Interviewer: The target is thiol reductase thioredoxin from Methanofollis: MPRLVLIDFYSAWCEPCREQTAAVDEVAGRLGEAVEVRKVDVAERRDLVSAYRLTTVPTIVIEMDGKVVKRLERPADAETLESLLNSLTDDHETRGRDYEQTSAD

The starting nanobody, numbered sequentially along its chain, is: EVQLVESGGGLVKPGGSLRLSCAASGFAFSEFGGFWFRQAPGKEREFVSAILKDGSTYYADSVKGRFTISRDNAKNSLYLQMNSLRAEDTAVYYCVTQRNFPFFAIVYWGQGTLVTVSS

The predicted pose of the binder on its target:
Amino acid sequence: MPRLVLIDFYSAWCEPCREQTAAVDEVAGRLGEAVEVRKVDVAERRDLVSAYRLTTVPTIVIEMDGKVVKRLERPADAETLESLLNSLTDDHETRGRDYEQTSAD
Amino acid sequence: EVQLVESGGGLVKPGGSLRLSCAASGFAFSEFGGFWFRQAPGKEREFVSAILKDGSTYYADSVKGRFTISRDNAKNSLYLQMNSLRAEDTAVYYCVTQRNFPFFAIVYWGQGTLVTVSS
């Protein structure tokens, strides 16, 4: 299973950020240990703003095994986030299942 | 291009006062509001004060009653009046603004100005 990290970049005083964080919290509750959530206030972490080349908030960055695989610069609801995260897990699992099916010796 | 330039930092004794300024270009504080954050040596950056577009002001509990945020729309400048300074106020102070859109916001930073409160 890949290690999924969802980074929620937000700012205080940002209404769409509050809605995005609520959706992230809902997804974290549903997926549990399948995803690690990190919340980053961009006003407090200029270093991460630079490192991730952020231009807007909210921004969701999803890392798989330490590498950025998805970047969302528009708000996404909990259903969308969950579908995305499941798709990333399903693609990894399907790829592994295909390999095991073809080499089941 | 949005630019924020802080000034007014320096060395001051406990109980003293300083006024920080932030000159802006490329946007108007009257449209976006303004924020002050600070970072003490070895610590995380923390919120100090905000003045929003509608003129509402907000303060961290640690500075309430001692600090006053204001703006001058004619000079397009943001200010932080710091009174009754304490050693724990020693930090680099950053001017920040945020441009809000219906579905996202853009955050802009100054380079910081150092305030040292020491005997």
């Amino acid at each position: 299973m890949p290690r999924l990290v969802l980074i929620d970049f937000y700012s205080a005083w940002c209404e769409p950020c509050r809605e995005q964080t609520a959706a992230v919290d809902e997804v974290a509750g549903r997926l549990g240990e399948a995803v690690e959530v990190r919340k980053v206030d961009v006003a407090e972490r200029r270093d991460l703003v630079s490192a991730y080349r952020l231009t807007t908030v909210p921004t969701i960055v999803i890392e798989m095994d330490g590498k950025v695989v998805k970047r969302l610069e528009r708000p996404a609801d909990a259903e969308t986030l969950e579908s995305l995260l499941n798709s990333l897990t399903d693609d990894h699992e399907t790829r592994g299942r295909d390999y095991e099916q073809t080499s089941a010796d | 291009e949005v630019q924020l330039v802080e000034s007014g930092g320096g060395l001051v004794k406990p109980g003293g006062s300083l006024r920080l300024s932030c000159a802006a270009s490329g946007f108007a504080f009257s449209e976006f509001g303004g924020f002050w954050f600070r970072q003490a040596p070895g610590k995380e950056r923390e919120f100090v004060s905000a003045i929003l577009k509608d003129g509402s002001t907000y303060y961290a509990d640690s500075v309430k009653g001692r600090f006053t945020i204001s703006r001058d729309n004619a000079k397009n400048s943001l200010y932080l009046q710091m009174n009754s300074l304490r050693a724990e106020d020693t930090a680099v102070y950053y001017c920040v603004t945020q441009r809000n859109f219906p579905f996202f916001a853009i955050v802009y930073w100054g380079q910081g100005t150092l305030v040292t409160v020491s005997s």

Designer: All the structures and outcomes here are computed predictions about the interface, not measurements.

Interviewer: What do F104→R and I106→P in the binder's CDR3 do?

Designer: The design scores below the starting sequence. Originally F104 rests against target T56, while I106 grazes target T55 and T56. The variant has no reliable placement, so its contacts are unknown. Arginine swaps an aromatic ring for a charge and proline restricts the backbone; either could unsettle the loop. The start remains the parent sequence.

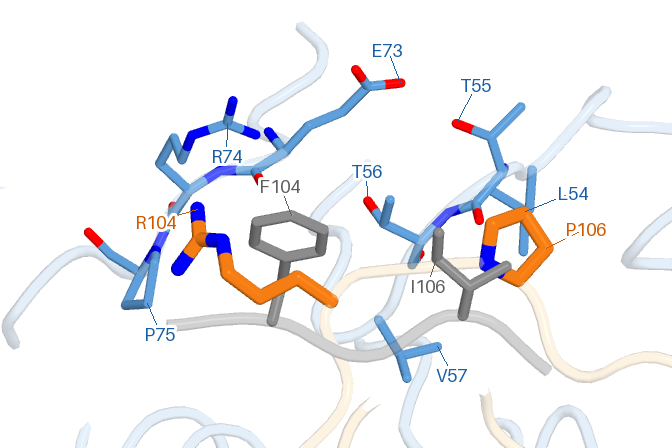
F104→R and I106→P are overlaid on the parent pose near target T55 and T56, with old side chains gray, new ones orange and target residues blue. Each close-up shows one of several predicted models, with close polar atoms joined by dashes; some don't hold up in repeat predictions, and the text doesn't count them.

Interviewer: How about F103→H with F104→P?

Designer: It ranks far lower. In the parent sequence, these phenylalanines cover target P75 and T56, respectively. No dependable pose emerges afterward. Histidine is more polar, and proline may distort the backbone beside binder A105, which hydrogen-bonds to target V57.

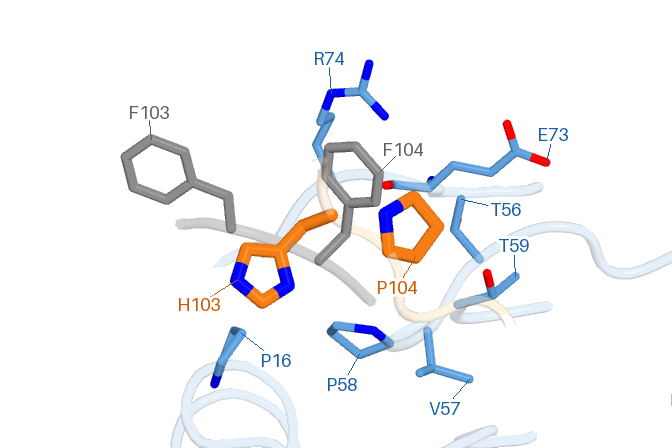
F103→H and F104→P are overlaid on the parent pose near target P16, T56 and V57.

Interviewer: And F104→Y with V107→E?

Designer: The predicted effect is negative, and the binding arrangement becomes uncertain. Tyrosine only adds a hydroxyl to the ring that met target T56, whereas glutamate puts a charge where valine lay against target V42. Burying that charge could be costly, though neither replacement is tested alone.

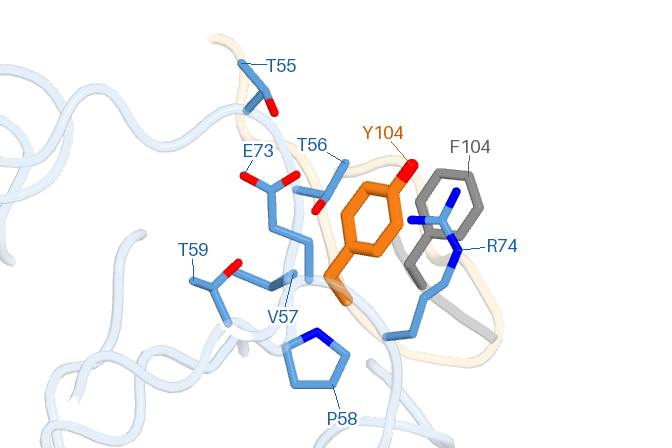
F104→Y is overlaid on the parent pose beside target T56 and R74.

Interviewer: What happens with F35→Y in CDR1 and F104→I in CDR3?

Designer: Predicted binding is weaker. Binder F35 belongs to a hydrophobic cluster around target W13, where a hydroxyl might lack a partner. Isoleucine stays nonpolar but gives up the flat ring that met target T56. Without a trustworthy pose, both explanations are inferences.

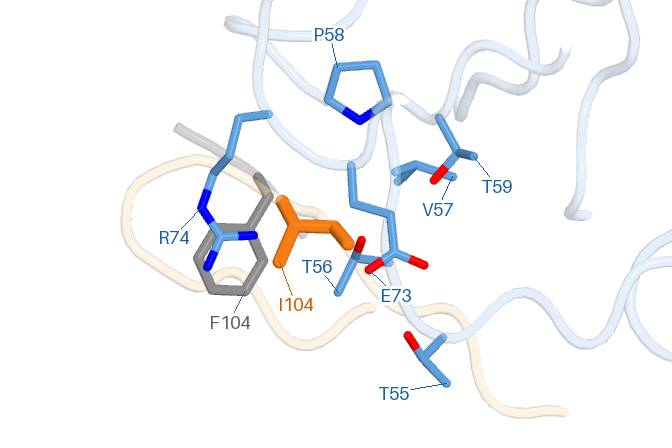
F104→I is overlaid on the parent pose near target T56 and P58.

Interviewer: Suppose Q98→M is paired with F104→L, both in CDR3.

Designer: That ranks lower, with no settled pose. Binder Q98 hydrogen-bonds to target S11 and the backbone of target W13, and methionine cannot reproduce its amide's bonds. Leucine may also cover target T56 less well than phenylalanine.

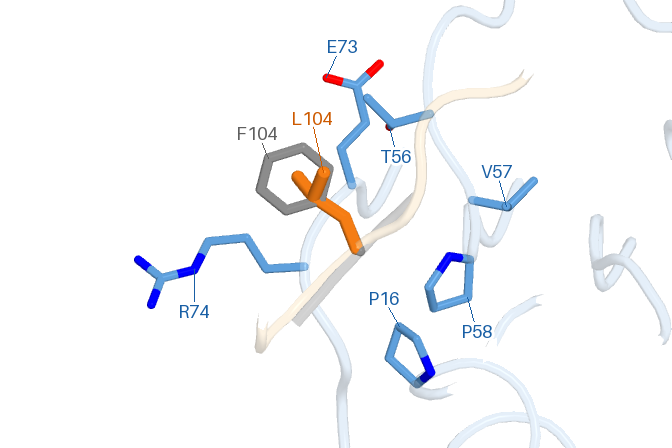
F104→L is shown with target T56, V57 and P58.

Interviewer: What about F35→N in CDR1 with F101→L in CDR3?

Designer: It scores below the parent sequence. Asparagine is smaller and more polar than the ring that lay against target W13, while binder F101 only brushed target P16. Lost packing around the tryptophan is a plausible cause, but the new contacts cannot be established.

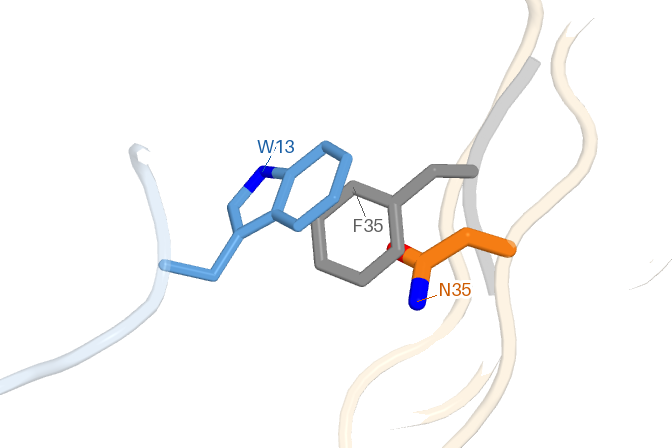
F35→N is shown beside target W13.

Interviewer: How do Q98→A and A105→V fare?

Designer: The predicted effect is strongly negative, and the complex is poorly defined. Alanine removes the amide that bonded to target S11 and W13. Binder A105 pairs backbone to backbone with target V57; valine could still form that bond, but its branched side chain may obstruct such a close approach.

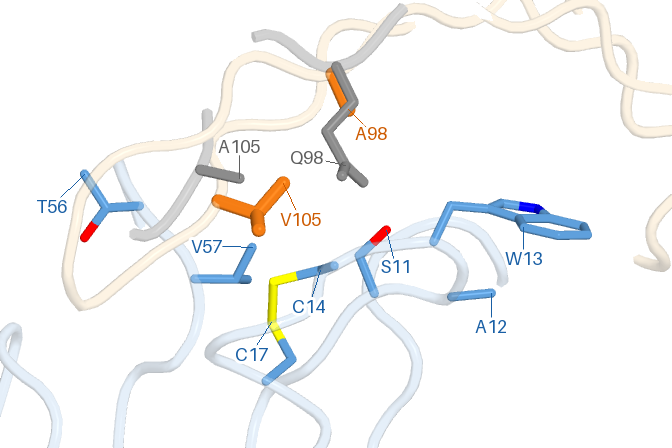
Q98→A and A105→V are overlaid on the parent pose near target S11, W13 and V57.

Interviewer: What does F35→Y do alongside I106→N?

Designer: This design ranks lower and cannot be placed reliably. Both replacements add polarity, at the contact with target W13 and the light touch on target T55 and T56. Both designs containing F35→Y lose ground, which casts suspicion on the hydroxyl without isolating it.

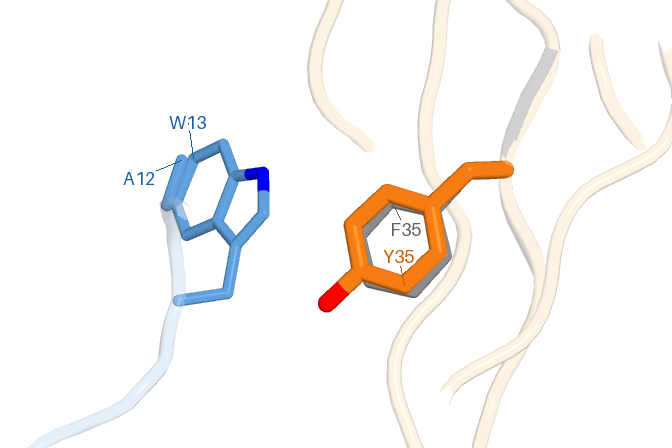
F35→Y is overlaid on the parent pose beside target A12 and W13.

Interviewer: And Y58→D in CDR2 with A105→M in CDR3?

Designer: Predicted binding is weaker. Aspartate substitutes a short, charged group for a ring touching target W13. Methionine adds bulk where the binder's backbone meets target V57. Either could disturb the fit, and the predicted pose is too uncertain to say which.

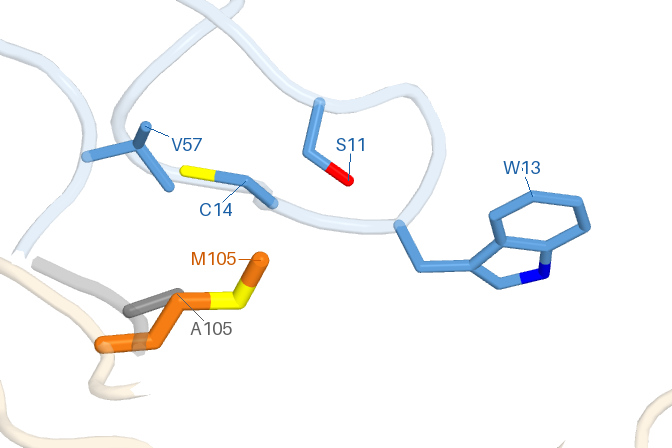
A105→M is shown with target S11, W13, C14 and V57.

Interviewer: What comes of F35→A together with N100→F in CDR3?

Designer: The pair scores below the parent sequence. Alanine removes a ring from beside target W13, and phenylalanine adds one where binder N100 skimmed target W13 and C14. No clear pose results, so nothing suggests that the new ring can stand in for the old.

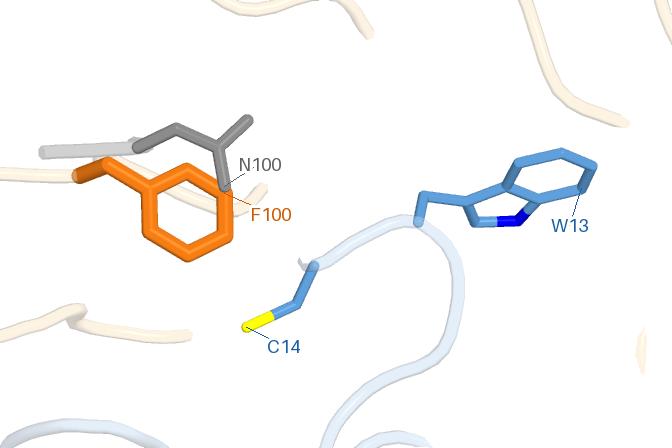
N100→F is overlaid on the parent pose near target W13 and C14.

Interviewer: How about F103→Y and V107→I?

Designer: The ranking is essentially unchanged, so neither is carried forward. Tyrosine lies against target P75 as phenylalanine did, and isoleucine keeps valine's contact with target V42. These conservative replacements appear to do the same jobs as the originals.

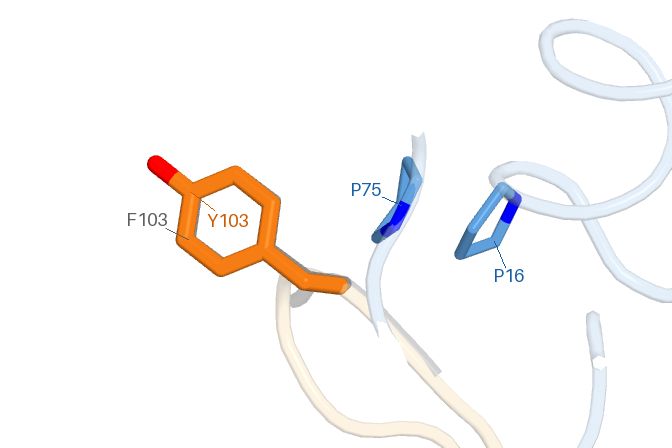
F103→Y is shown with target P16 and P75.

Interviewer: What do L52→H in CDR2 and N100→L in CDR3 give?

Designer: A negative predicted effect, with the new contacts unresolved. Histidine brings polarity where leucine met target W13. At binder position 100, leucine removes a group able to hydrogen-bond near target W13 and C14. Nonpolar and polar groups may each have their own place around that tryptophan.

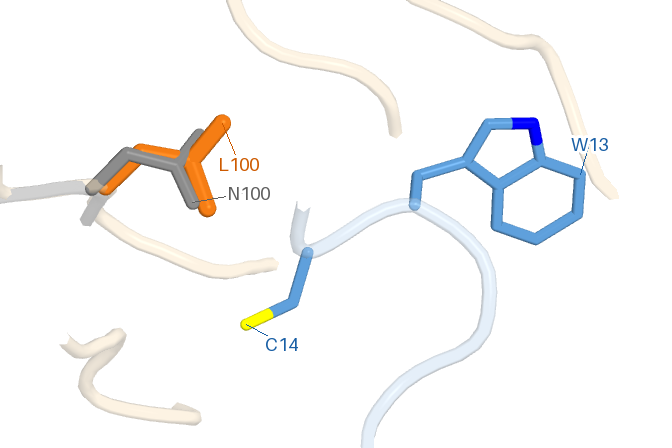
N100→L is shown beside target W13 and C14.

Interviewer: And Y58→F with F103→Y?

Designer: It scores about level with the parent sequence, which stays in place. Binder position 58 still touches target W13, and 103 still touches target P75. The rings seem to matter more than their hydroxyls here.

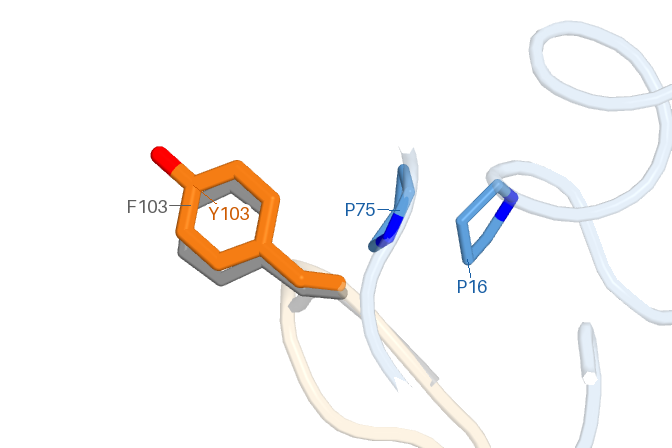
F103→Y appears near target P16 and P75.

Interviewer: What happens with I106→V and V107→L in CDR3?

Designer: The design ranks higher and becomes the parent sequence. Binder V106 grazes target T55 and T56 just as isoleucine did. L107, however, reaches target S11 and A43 as well as V42. Elsewhere, binder Q98 gains a hydrogen bond to the backbone of target A12, while binder F47 loses contact with target W13. Leucine's longer reach probably fills the site better, though V106 may contribute.

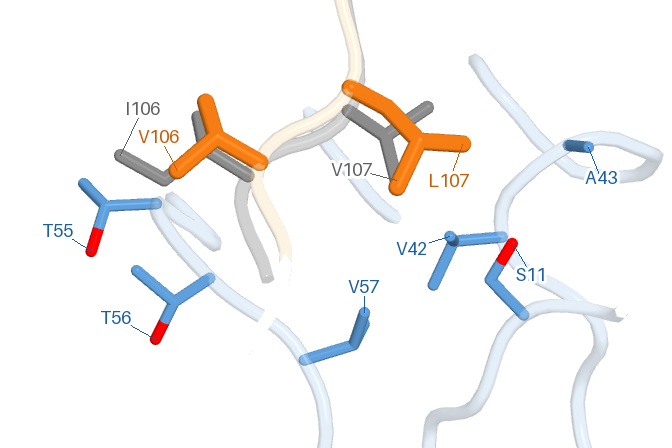
I106→V and V107→L are shown with target S11, V42, A43, T55 and T56.

Interviewer: On that parent sequence, what do F103→M and A105→L do?

Designer: Predicted binding is much weaker, and no convincing pose remains. Methionine removes the ring from target P75, and leucine enlarges the residue bonded to target V57. Valine, methionine and leucine at binder position 105 all appear in poorer designs, consistent with limited room, although each comes with another replacement.

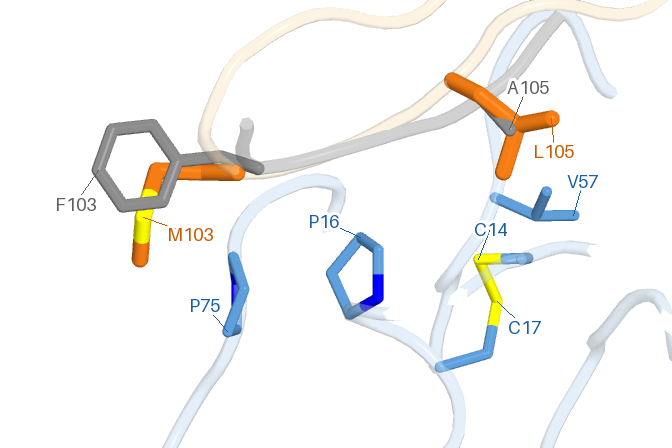
F103→M and A105→L are shown with target C14, P16, V57 and P75.

Interviewer: What about F103→Y with L107→I?

Designer: That scores below the parent sequence, so L107 stays. Tyrosine preserves the contact with target P75. Isoleucine touches target V42 and V57 but lets go of S11 and A43. Binder Q98 also loses its bond to target A12, and binder F37 its contact with target E44. Leucine and isoleucine are the same size, so where the side chain branches may matter.

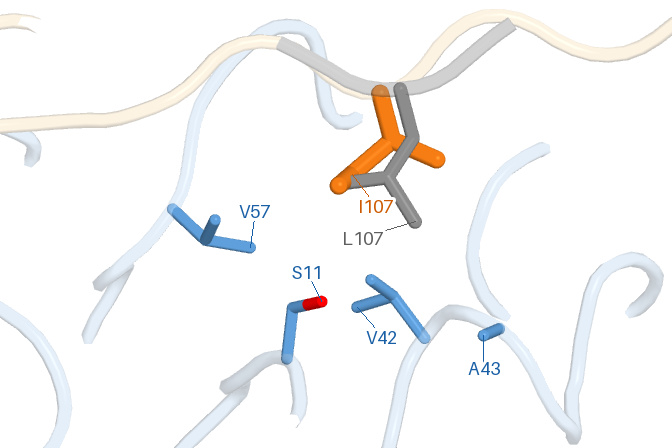
L107→I is shown with target S11, V42, A43 and V57.

Interviewer: And G33→N in CDR1 with F103→Y?

Designer: It ranks far higher, and both replacements are kept. Binder G33 had no consistent contact, whereas N33 lightly touches target W13; Y103 remains against target P75. Binder F47 regains target W13, and binder W109 trades target A43 for V49. Binder R45 also no longer sits close to target R46, which may ease repulsion between their positive charges.

The contacts at the replaced positions hardly explain so large a gain. Since the other designs with F103→Y show no improvement, N33 or the combination may be shifting the overall fit, but neither replacement is isolated.

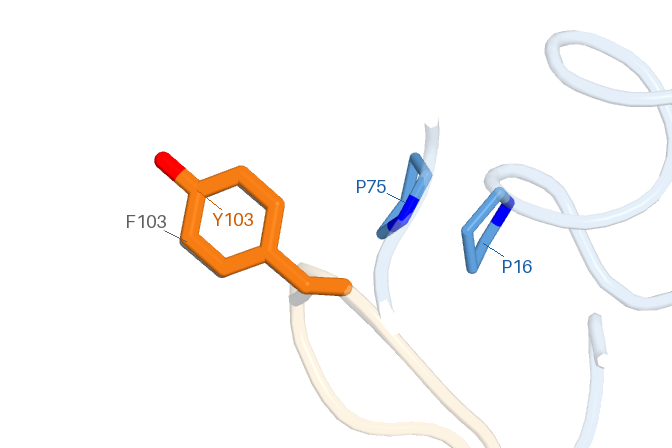
F103→Y is drawn alongside target P16 and P75.

Interviewer: Which design is best overall?

Designer: The one carrying G33→N, F103→Y, I106→V and V107→L. It scores far above the start and has a confidently predicted interface. Its sequence is: EVQLVESGGGLVKPGGSLRLSCAASGFAFSEFNGFWFRQAPGKEREFVSAILKDGSTYYADSVKGRFTISRDNAKNSLYLQMNSLRAEDTAVYYCVTQRNFPYFAVLYWGQGTLVTVSS

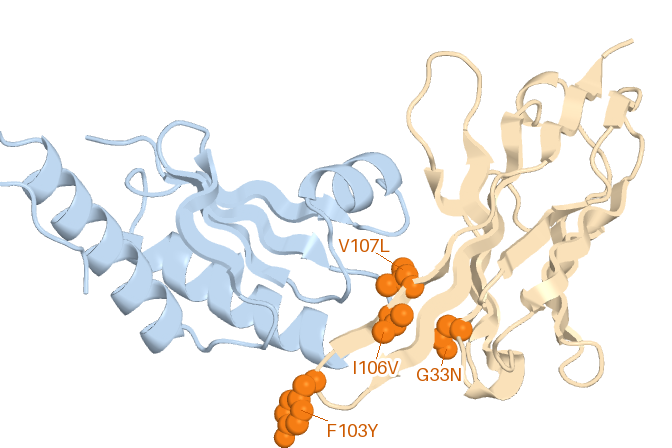
The whole final complex shows the target in pale blue and the binder in pale orange, with side chains that differ from the start as orange spheres.

Interviewer: So what does this target want from a binder?

Designer: The predictions favor a hydrophobic cradle for target W13, formed by binder F35, F47, A50, L52 and an aromatic ring at 58. Beside it, amides supply hydrogen bonds: in the best design, binder Q98 bonds to target S11 and the backbone of A12 and W13, and binder N100 to the W13 backbone.

Further along CDR3, they favor an aromatic ring at 103 against target P75, best as tyrosine accompanied by binder N33, and phenylalanine at 104 against target T56. A small alanine at 105 suits backbone pairing with target V57, and leucine at 107, alongside valine at 106, spans target S11, V42 and A43. The framework takes part too, with binder F37, R45, W109 and G110 meeting the target's stretch from V42 to V49.

Because the replacements come in pairs, the cautions are inferences. The predictions argue against shrinking the W13 cradle or making it more polar, removing the amides at 98 and 100, enlarging 105, and putting charge or proline into the binder's 104–107 segment.